Scientist: The target is a protein adenylyltransferase: MKKITDKKEEIISFISTHKAEFVQKYGVEKIGIFGSFARGDAYEGSDIDVVVELAKPDMFFLIGVKQAIEEAFGSKVDIVRLRNNMNVTLKRRIERDAIYV

The starting design is a 94-residue minibinder: NLKKLLKDLEEFLKDFNKIYKEYEKEEDAKEKMKILKKMRKLLDKLSKKLRKFDEENPDISDEEEKKIYKKLDKIYRKVRPPLEYMEELAKREQ

A model of the two together, with the target as the first chain:
């Protein structure tokens, strides 16, 4: 079973390479992937699940990060902002699975 | 509340488009910079509204959050290219 593990590494590499830009332009404090790509069970049509922590809570900057990744990979990105009051099940999944770059 | 925020996002887009039309008509670099500063203030005002909404609504549902992100995504696709052009040109004027 092949994968998609190459795409995982490409996503991580892209985020790593562009992290300084995300910090400067969008106020990113932490950024990582979670979900199927982080777990290693993604398929070709899988969404890219991204988690971010912003220095200031600003949904507009969150969308900027989302679109930058979507444009690079041509894939749908589901972006989640870390919040104190986020859905507990989602929070636990991120804590368990996330790979921060 | 959510309905008010969504309305504020529409008003932002209208104001953005109006200011960008002023920018496109202007040929003088100093006047273009003044218009860019006006645009930056509009963006800052929107950012403050979004931050305030976040602080006041920590328990928004996933459905409500998705509506906001969908609207923001649409707006950002429209404003990002002209905003990047304006900022890039301003860098070259330094």
């Amino acid at each position: 079973m092949k994968k998609i593990t190459d795409k995982k590494e490409e996503i991580i590499s892209f985020i790593s390479t562009h992290k300084a830009e995300f910090v400067q332009k969008y106020g990113v404090e932490k950024i990582g992937i979670f979900g199927s790509f982080a777990r290693g069970d993604a398929y070709e049509g899988s969404d890219i699940d991204v988690v971010v922590e912003l220095a200031k809570p600003d949904m507009f900057f969150l969308i900027g990060v989302k679109q930058a990744i979507e444009e690079a990979f041509g894939s749908k990105v589901d972006i989640v902002r870390l919040r104190n009051n986020m859905n507990v099940t989602l929070k636990r999944r991120i804590e368990r699975d996330a790979i921060y770059v | 509340n959510l309905k008010k925020l969504l309305k504020d996002l529409e008003e932002f887009l209208k104001d953005f488009n109006k200011i960008y039309k002023e920018y496109e008509k202007e040929e003088d670099a100093k006047e273009k910079m003044k218009i860019l500063k006006k645009m930056r203030k509009l963006l800052d005002k929107l950012s403050k509204k979004l931050r305030k909404f976040d602080e006041e609504n920590p328990d928004i549902s996933d459905e409500e959050e998705k509506k906001i992100y969908k609207k923001l995504d649409k707006i950002y696709r429209k404003v990002r290219p002209p905003l990047e052009y304006m900022e890039e040109l301003a860098k070259r004027e330094q």

Where do they meet?

Colleague: Binder helices 2 and 3 cover a hydrophobic patch formed by target Met59, Phe60 and Ile63. Around it lie the target's polar Lys66, Gln67, Glu71, Asp78, Arg81 and Arg83. All structures and binding effects here are computed, and would need testing by experiment.

Scientist: What does mutating binder isoleucine 60 to valine do?

Colleague: This loop residue only grazes target Arg83, and predicted binding is unchanged. Valine is just as peripheral, and isoleucine stays.

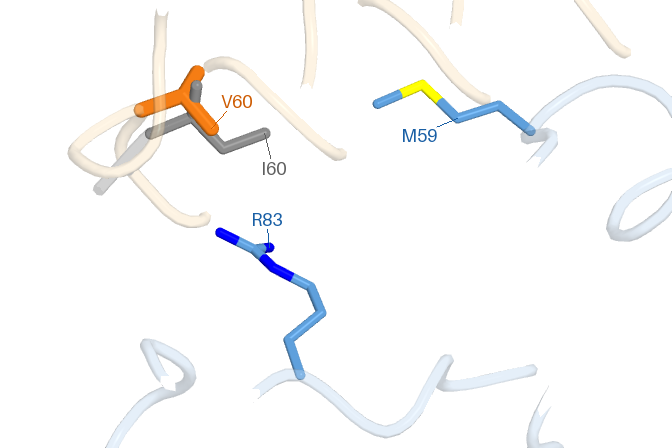
Isoleucine 60 to valine near target Met59 and Arg83, with the old side chain gray, the new one orange and target residues blue. In every panel, a dashed line is a polar contact in that particular model; some don't hold up in repeat predictions, and the text doesn't count them.

Scientist: And glutamate 65 to asparagine, in helix 3?

Colleague: Glutamate forms a salt bridge with target Arg83. The candidate is computed to be about neutral and is not kept. Its pose is too uncertain to interpret.

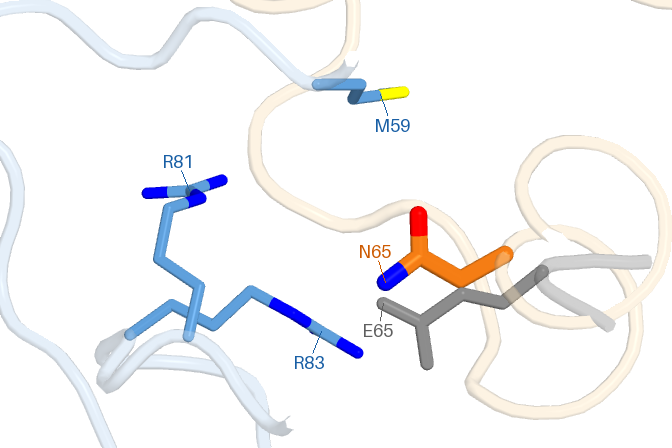
Glutamate 65 to asparagine, with target Met59, Arg81 and Arg83.

Scientist: What about aspartate 73 to lysine, on the same helix?

Colleague: Aspartate pairs with target Lys66 and hydrogen-bonds to Gln67. The candidate is predicted to bind more weakly. No reliable pose emerges, but lysine could plausibly repel target Lys66.

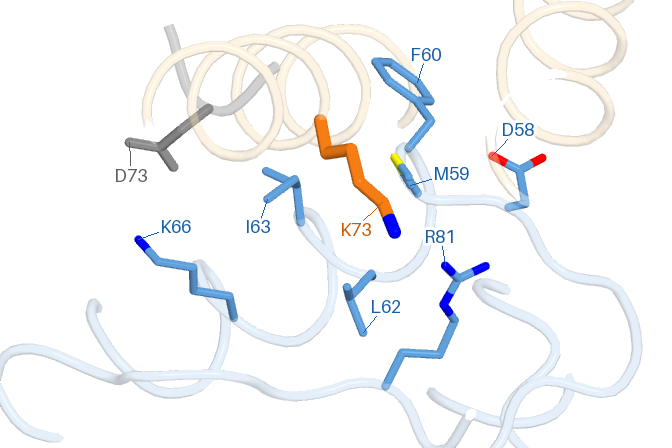
Aspartate 73 to lysine, overlaid on the earlier pose near target Ile63 and Lys66.

Scientist: Suppose arginine 51 goes to leucine and aspartate 62 to arginine.

Colleague: Arg51, in helix 2, rests against target Pro57, while Asp62, in helix 3, brushes target Asn87. The modelled interface improves, making this the best design so far. Leucine keeps the proline contact, and arginine forms a salt bridge with target Asp78. Both suit their partners chemically, but their contributions cannot be separated.

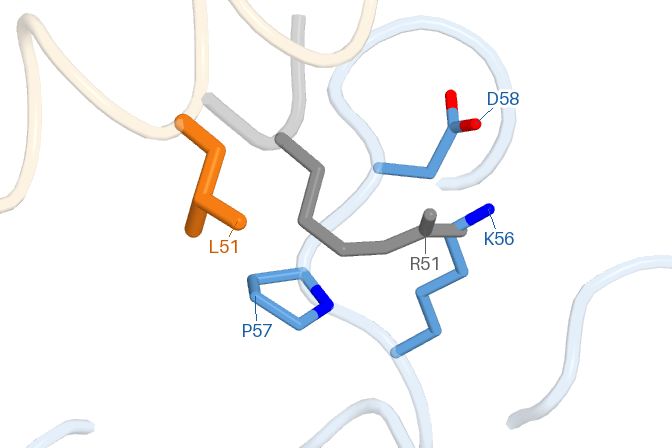
Arginine 51 to leucine, with target Lys56, Pro57 and Asp58.

Scientist: How does aspartate 54 to phenylalanine fare?

Colleague: This helix 2 aspartate touches target Met59 and pairs with Arg81 and Arg83. The predicted gain is large, and the mutation is carried forward. Phenylalanine gives up those salt bridges and lies against Met59, while binder Ser47 gains a hydrogen bond to that methionine's backbone. The larger side chain may cover the patch's edge better.

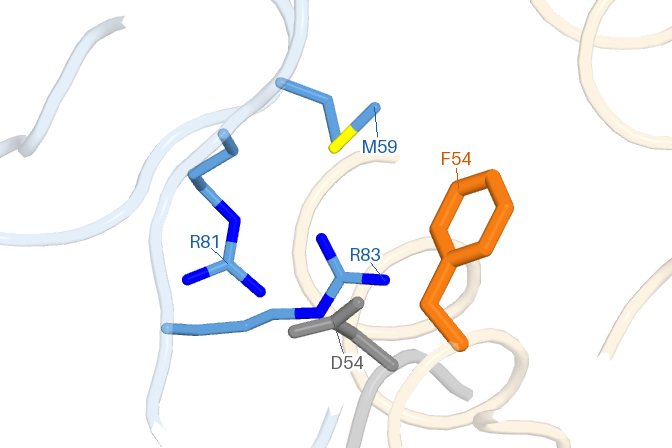
Aspartate 54 to phenylalanine, with target Met59, Arg81 and Arg83.

Scientist: And tyrosine 76 to phenylalanine?

Colleague: From helix 3, tyrosine contacts target Phe60 and Ile63. The mutation is computed to be strongly unfavorable. The ring keeps both contacts and adds target Gln67, though binder Leu72 loses target Phe60. The hydroxyl seems to matter, but the contacts don't show why.

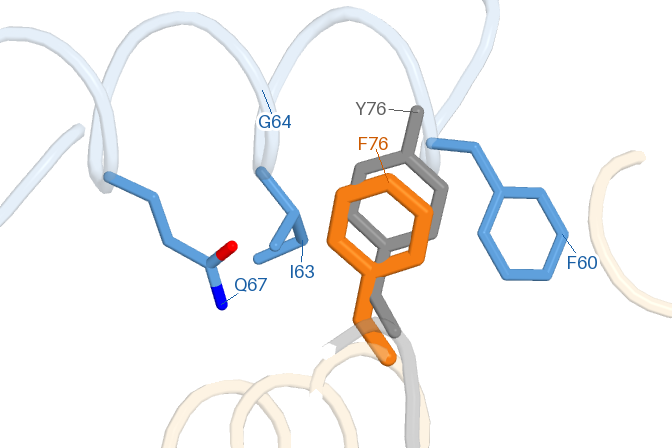
Tyrosine 76 to phenylalanine, with target Phe60, Ile63 and Gln67.

Scientist: What about glutamate 55 to histidine, in helix 2?

Colleague: Glutamate hydrogen-bonds to target Asn85, partly through backbone. Predicted binding holds level, so glutamate stays. Histidine preserves those bonds, which may explain the tolerance.

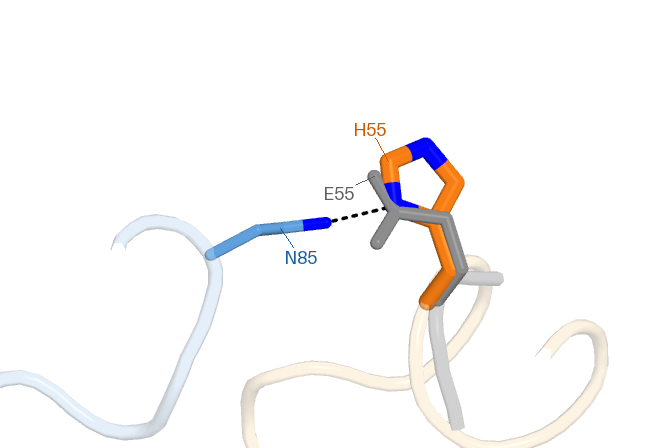
Glutamate 55 to histidine, beside target Asn85.

Scientist: What happens with aspartate 73 to glutamate?

Colleague: Aspartate engages target Lys66 and Gln67. The modelled interface deteriorates sharply. Glutamate retains the salt bridge but loses the hydrogen bonds to Gln67, suggesting that length matters here as well as charge.

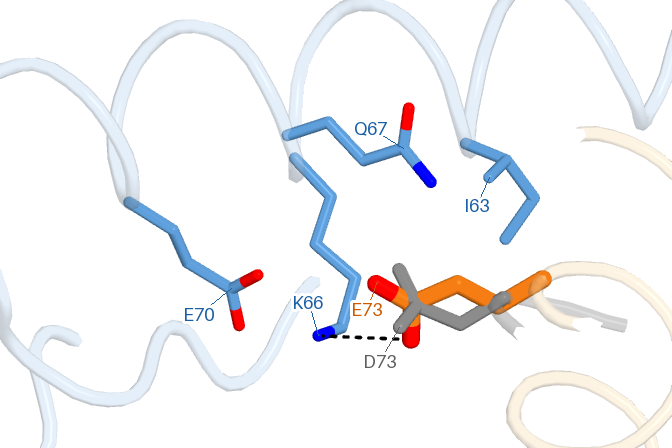
Aspartate 73 to glutamate, with target Ile63, Lys66, Gln67 and Glu70.

Scientist: And phenylalanine 54 to asparagine?

Colleague: The ring sits against target Met59. This candidate is predicted to bind much more weakly. Asparagine scarcely reaches target Pro57 and Met59, so it may be too short.

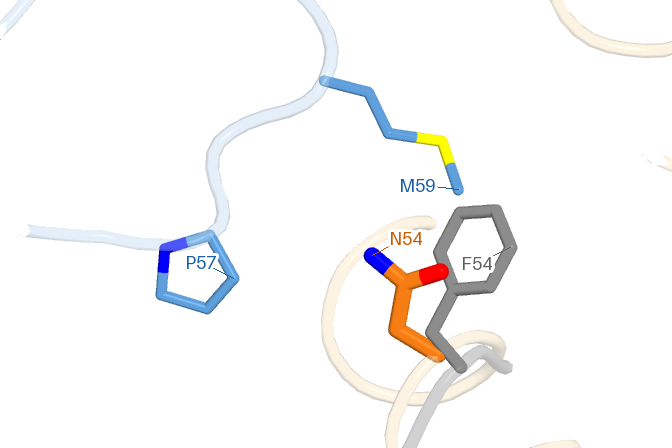
Phenylalanine 54 to asparagine near target Pro57 and Met59, with the old binder overlaid on the new pose.

Scientist: What does arginine 80 to glutamine do?

Colleague: This helix 3 arginine hydrogen-bonds to target Gln67 and pairs with Glu71. There is a predicted loss. Glutamine only skims Gln67, probably lacking the reach and charge to hold both partners.

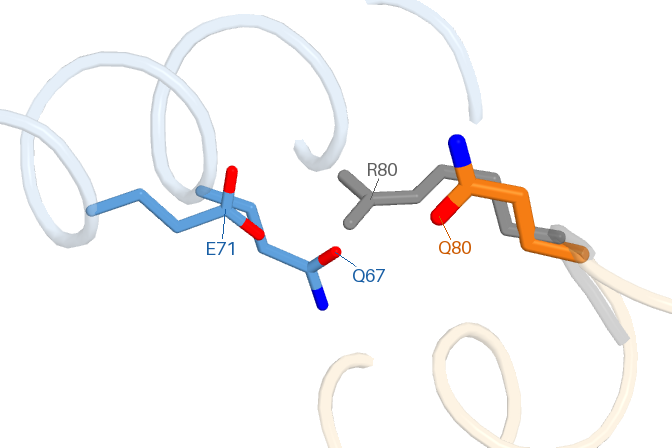
Arginine 80 to glutamine, with target Gln67 and Glu71.

Scientist: How about phenylalanine 54 to glutamate, at the contact with target Met59?

Colleague: Predicted binding is about the same, and phenylalanine stays. Glutamate touches Met59 and forms a salt bridge with target Arg81. Since the shorter aspartate has the same charge, reach may matter more than charge or aromaticity.

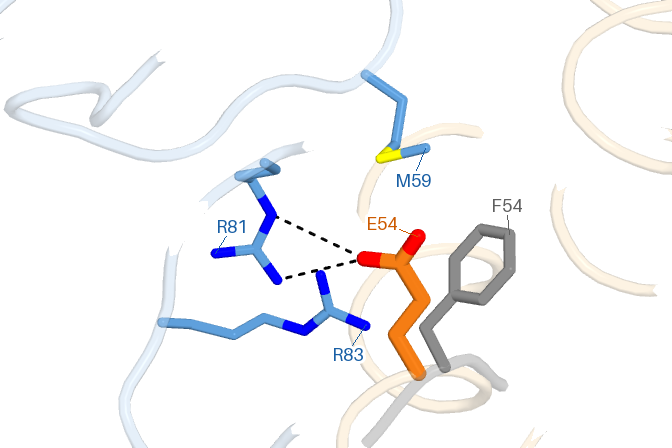
Phenylalanine 54 to glutamate, with target Met59, Arg81 and Arg83.

Scientist: And glutamate 55 to glutamine with leucine 72 to lysine?

Colleague: Glu55 bonds to target Asn85, while Leu72, in helix 3, nestles among target Met59, Phe60 and Ile63. The pair is computed to be very unfavorable, with no dependable pose. Burying lysine's charge is a likely cause, though neither mutation is tested alone.

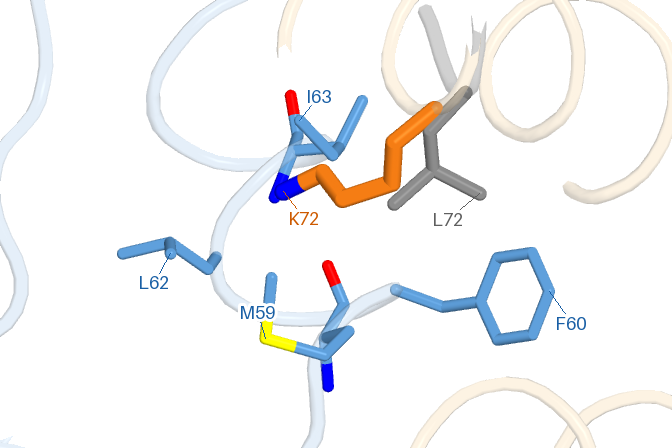
Leucine 72 to lysine, overlaid on the earlier pose near target Met59, Phe60 and Ile63.

Scientist: What about serine 47 to aspartate, in helix 2?

Colleague: Serine bonds to the backbone of target Met59 and touches Phe60. The modelled interface deteriorates. Aspartate keeps the bond but sits near target Asp58, where like charges probably repel.

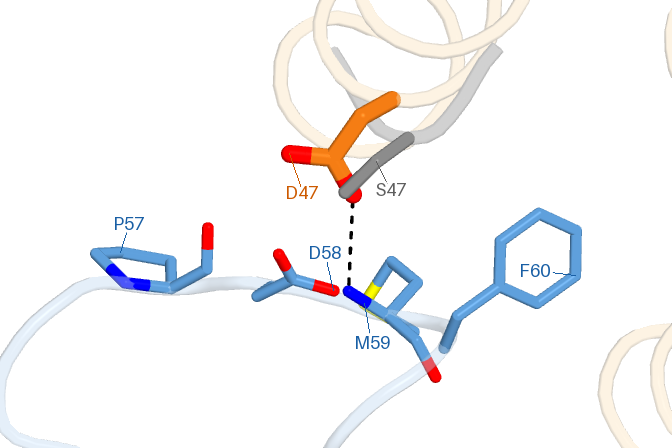
Serine 47 to aspartate, with target Asp58, Met59 and Phe60.

Scientist: And tyrosine 69 to histidine?

Colleague: This helix 3 tyrosine contacts target Met59, Leu62 and Ile79. The candidate is predicted to bind more tightly and becomes the best design so far. Histidine settles against target Ile63 and Ile79, while binder Arg62 touches target Phe34 and recovers the salt bridge to Asp78, lost when binder Phe54 came in. The smaller ring may let the helix seat better.

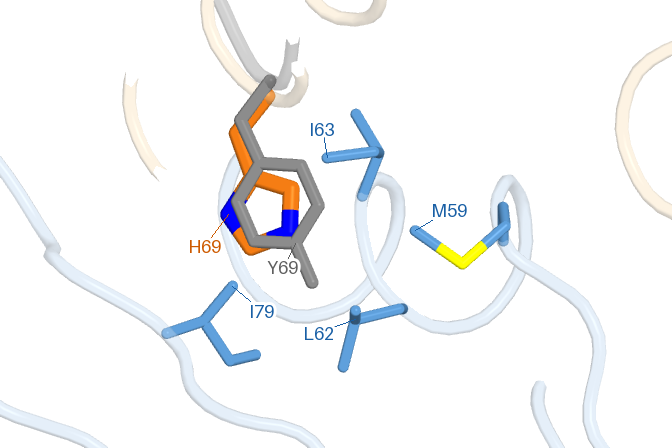
Tyrosine 69 to histidine, with target Met59, Leu62, Ile63 and Ile79.

Scientist: What does histidine 69 to arginine do against those two isoleucines?

Colleague: Computed binding hardly moves, so histidine stays. Arginine keeps both contacts, pairs with target Asp78 and bonds to the backbone of Ile79. The cost of immobilizing a flexible side chain may offset those additions.

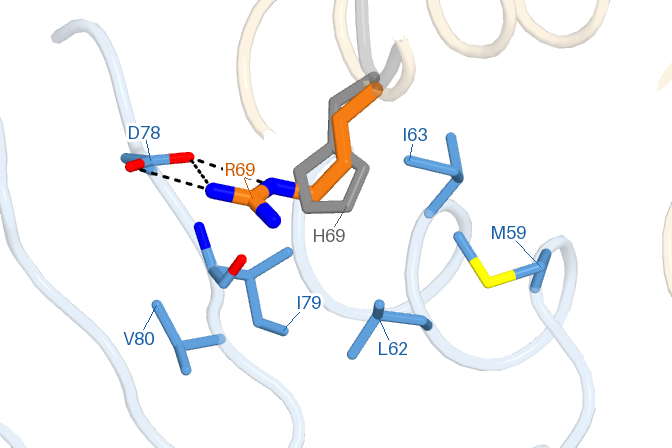
Histidine 69 to arginine, with target Ile63, Asp78 and Ile79.

Scientist: How about proline 58 to histidine with glutamate 65 to phenylalanine?

Colleague: The loop proline touches target Asn85 and shares a backbone hydrogen bond with Asn87, while binder Glu65 pairs with target Arg83. The result is a predicted loss. Histidine preserves the loop contacts, but phenylalanine only grazes Arg83. The missing salt bridge may not explain this alone, since asparagine was tolerated at 65.

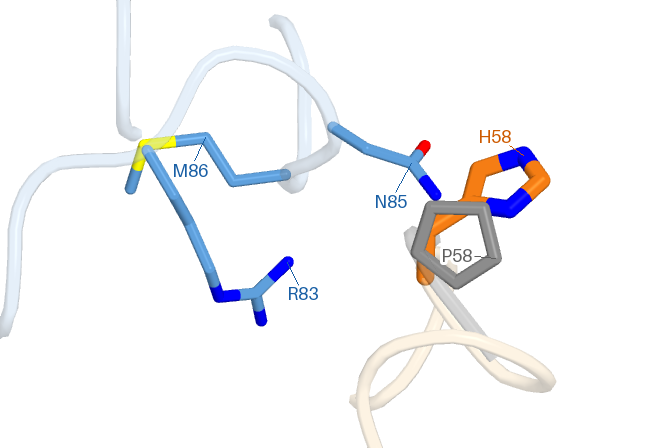
Proline 58 to histidine, with target Arg83, Asn85 and Met86.

Scientist: And serine 47 to asparagine with tyrosine 85 to leucine?

Colleague: Serine meets target Met59 and Phe60, while Tyr85, in helix 3, has no lasting target contact. The pair is computed to be neutral and is not kept. Leucine also stays clear, and asparagine retains the bond to Met59's backbone, presumably without aspartate's repulsion.

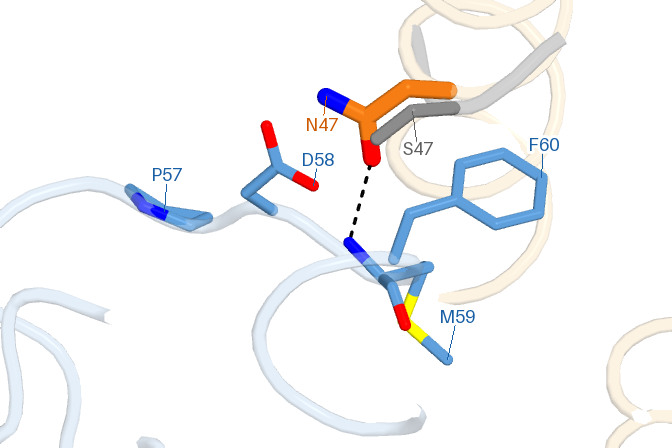
Serine 47 to asparagine, with target Asp58, Met59 and Phe60.

Scientist: What about arginine 40 to lysine with phenylalanine 54 to glutamine?

Colleague: In helix 2, Arg40 brushes target Phe60, and Phe54 rests on target Met59. Predicted binding is similar, and neither mutation is kept. Lysine makes no steady contact, while glutamine hydrogen-bonds to target Arg81, again consistent with reach mattering at 54.

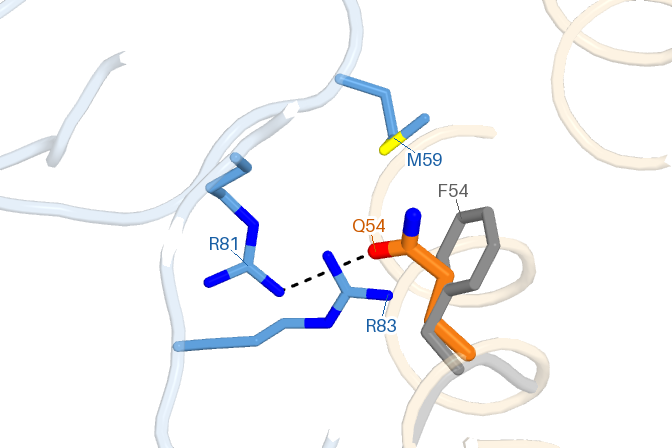
Phenylalanine 54 to glutamine, with target Met59, Arg81 and Arg83.

Scientist: Which design is best overall?

Colleague: It combines arginine 51 to leucine, aspartate 54 to phenylalanine, aspartate 62 to arginine and tyrosine 69 to histidine. Its interface is confidently modelled, and it is predicted to bind much more tightly than the starting design: NLKKLLKDLEEFLKDFNKIYKEYEKEEDAKEKMKILKKMRKLLDKLSKKLLKFFEENPDISREEEKKIHKKLDKIYRKVRPPLEYMEELAKREQ

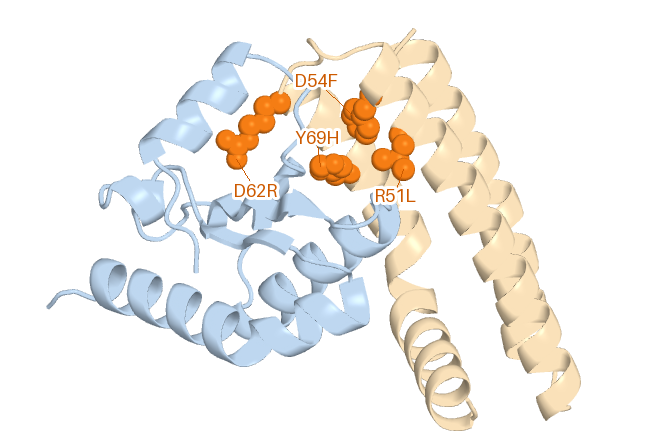
The final complex, with the target pale blue, the binder pale orange and the mutated side chains as orange spheres.

Scientist: So what does this target want from a binder?

Colleague: The predictions favor covering target Met59, Phe60 and Ile63 with leucines at binder positions 43, 46, 50 and 72 and tyrosine at 76. Position 54 appears to need reach, which phenylalanine, glutamate and probably glutamine supply. At 69, histidine or arginine is preferred to tyrosine, and binder Leu51 and Arg62 are favored as a pair.

Around the rim, the predictions favor binder Asp73 facing target Lys66 and Gln67, binder Arg80 facing target Glu71, and a neutral hydrogen-bonding residue at 47. They argue against aspartate or asparagine at 54, aspartate at 47, lysine or glutamate at 73, phenylalanine at 76, glutamine at 80 and, probably, a buried charge at 72.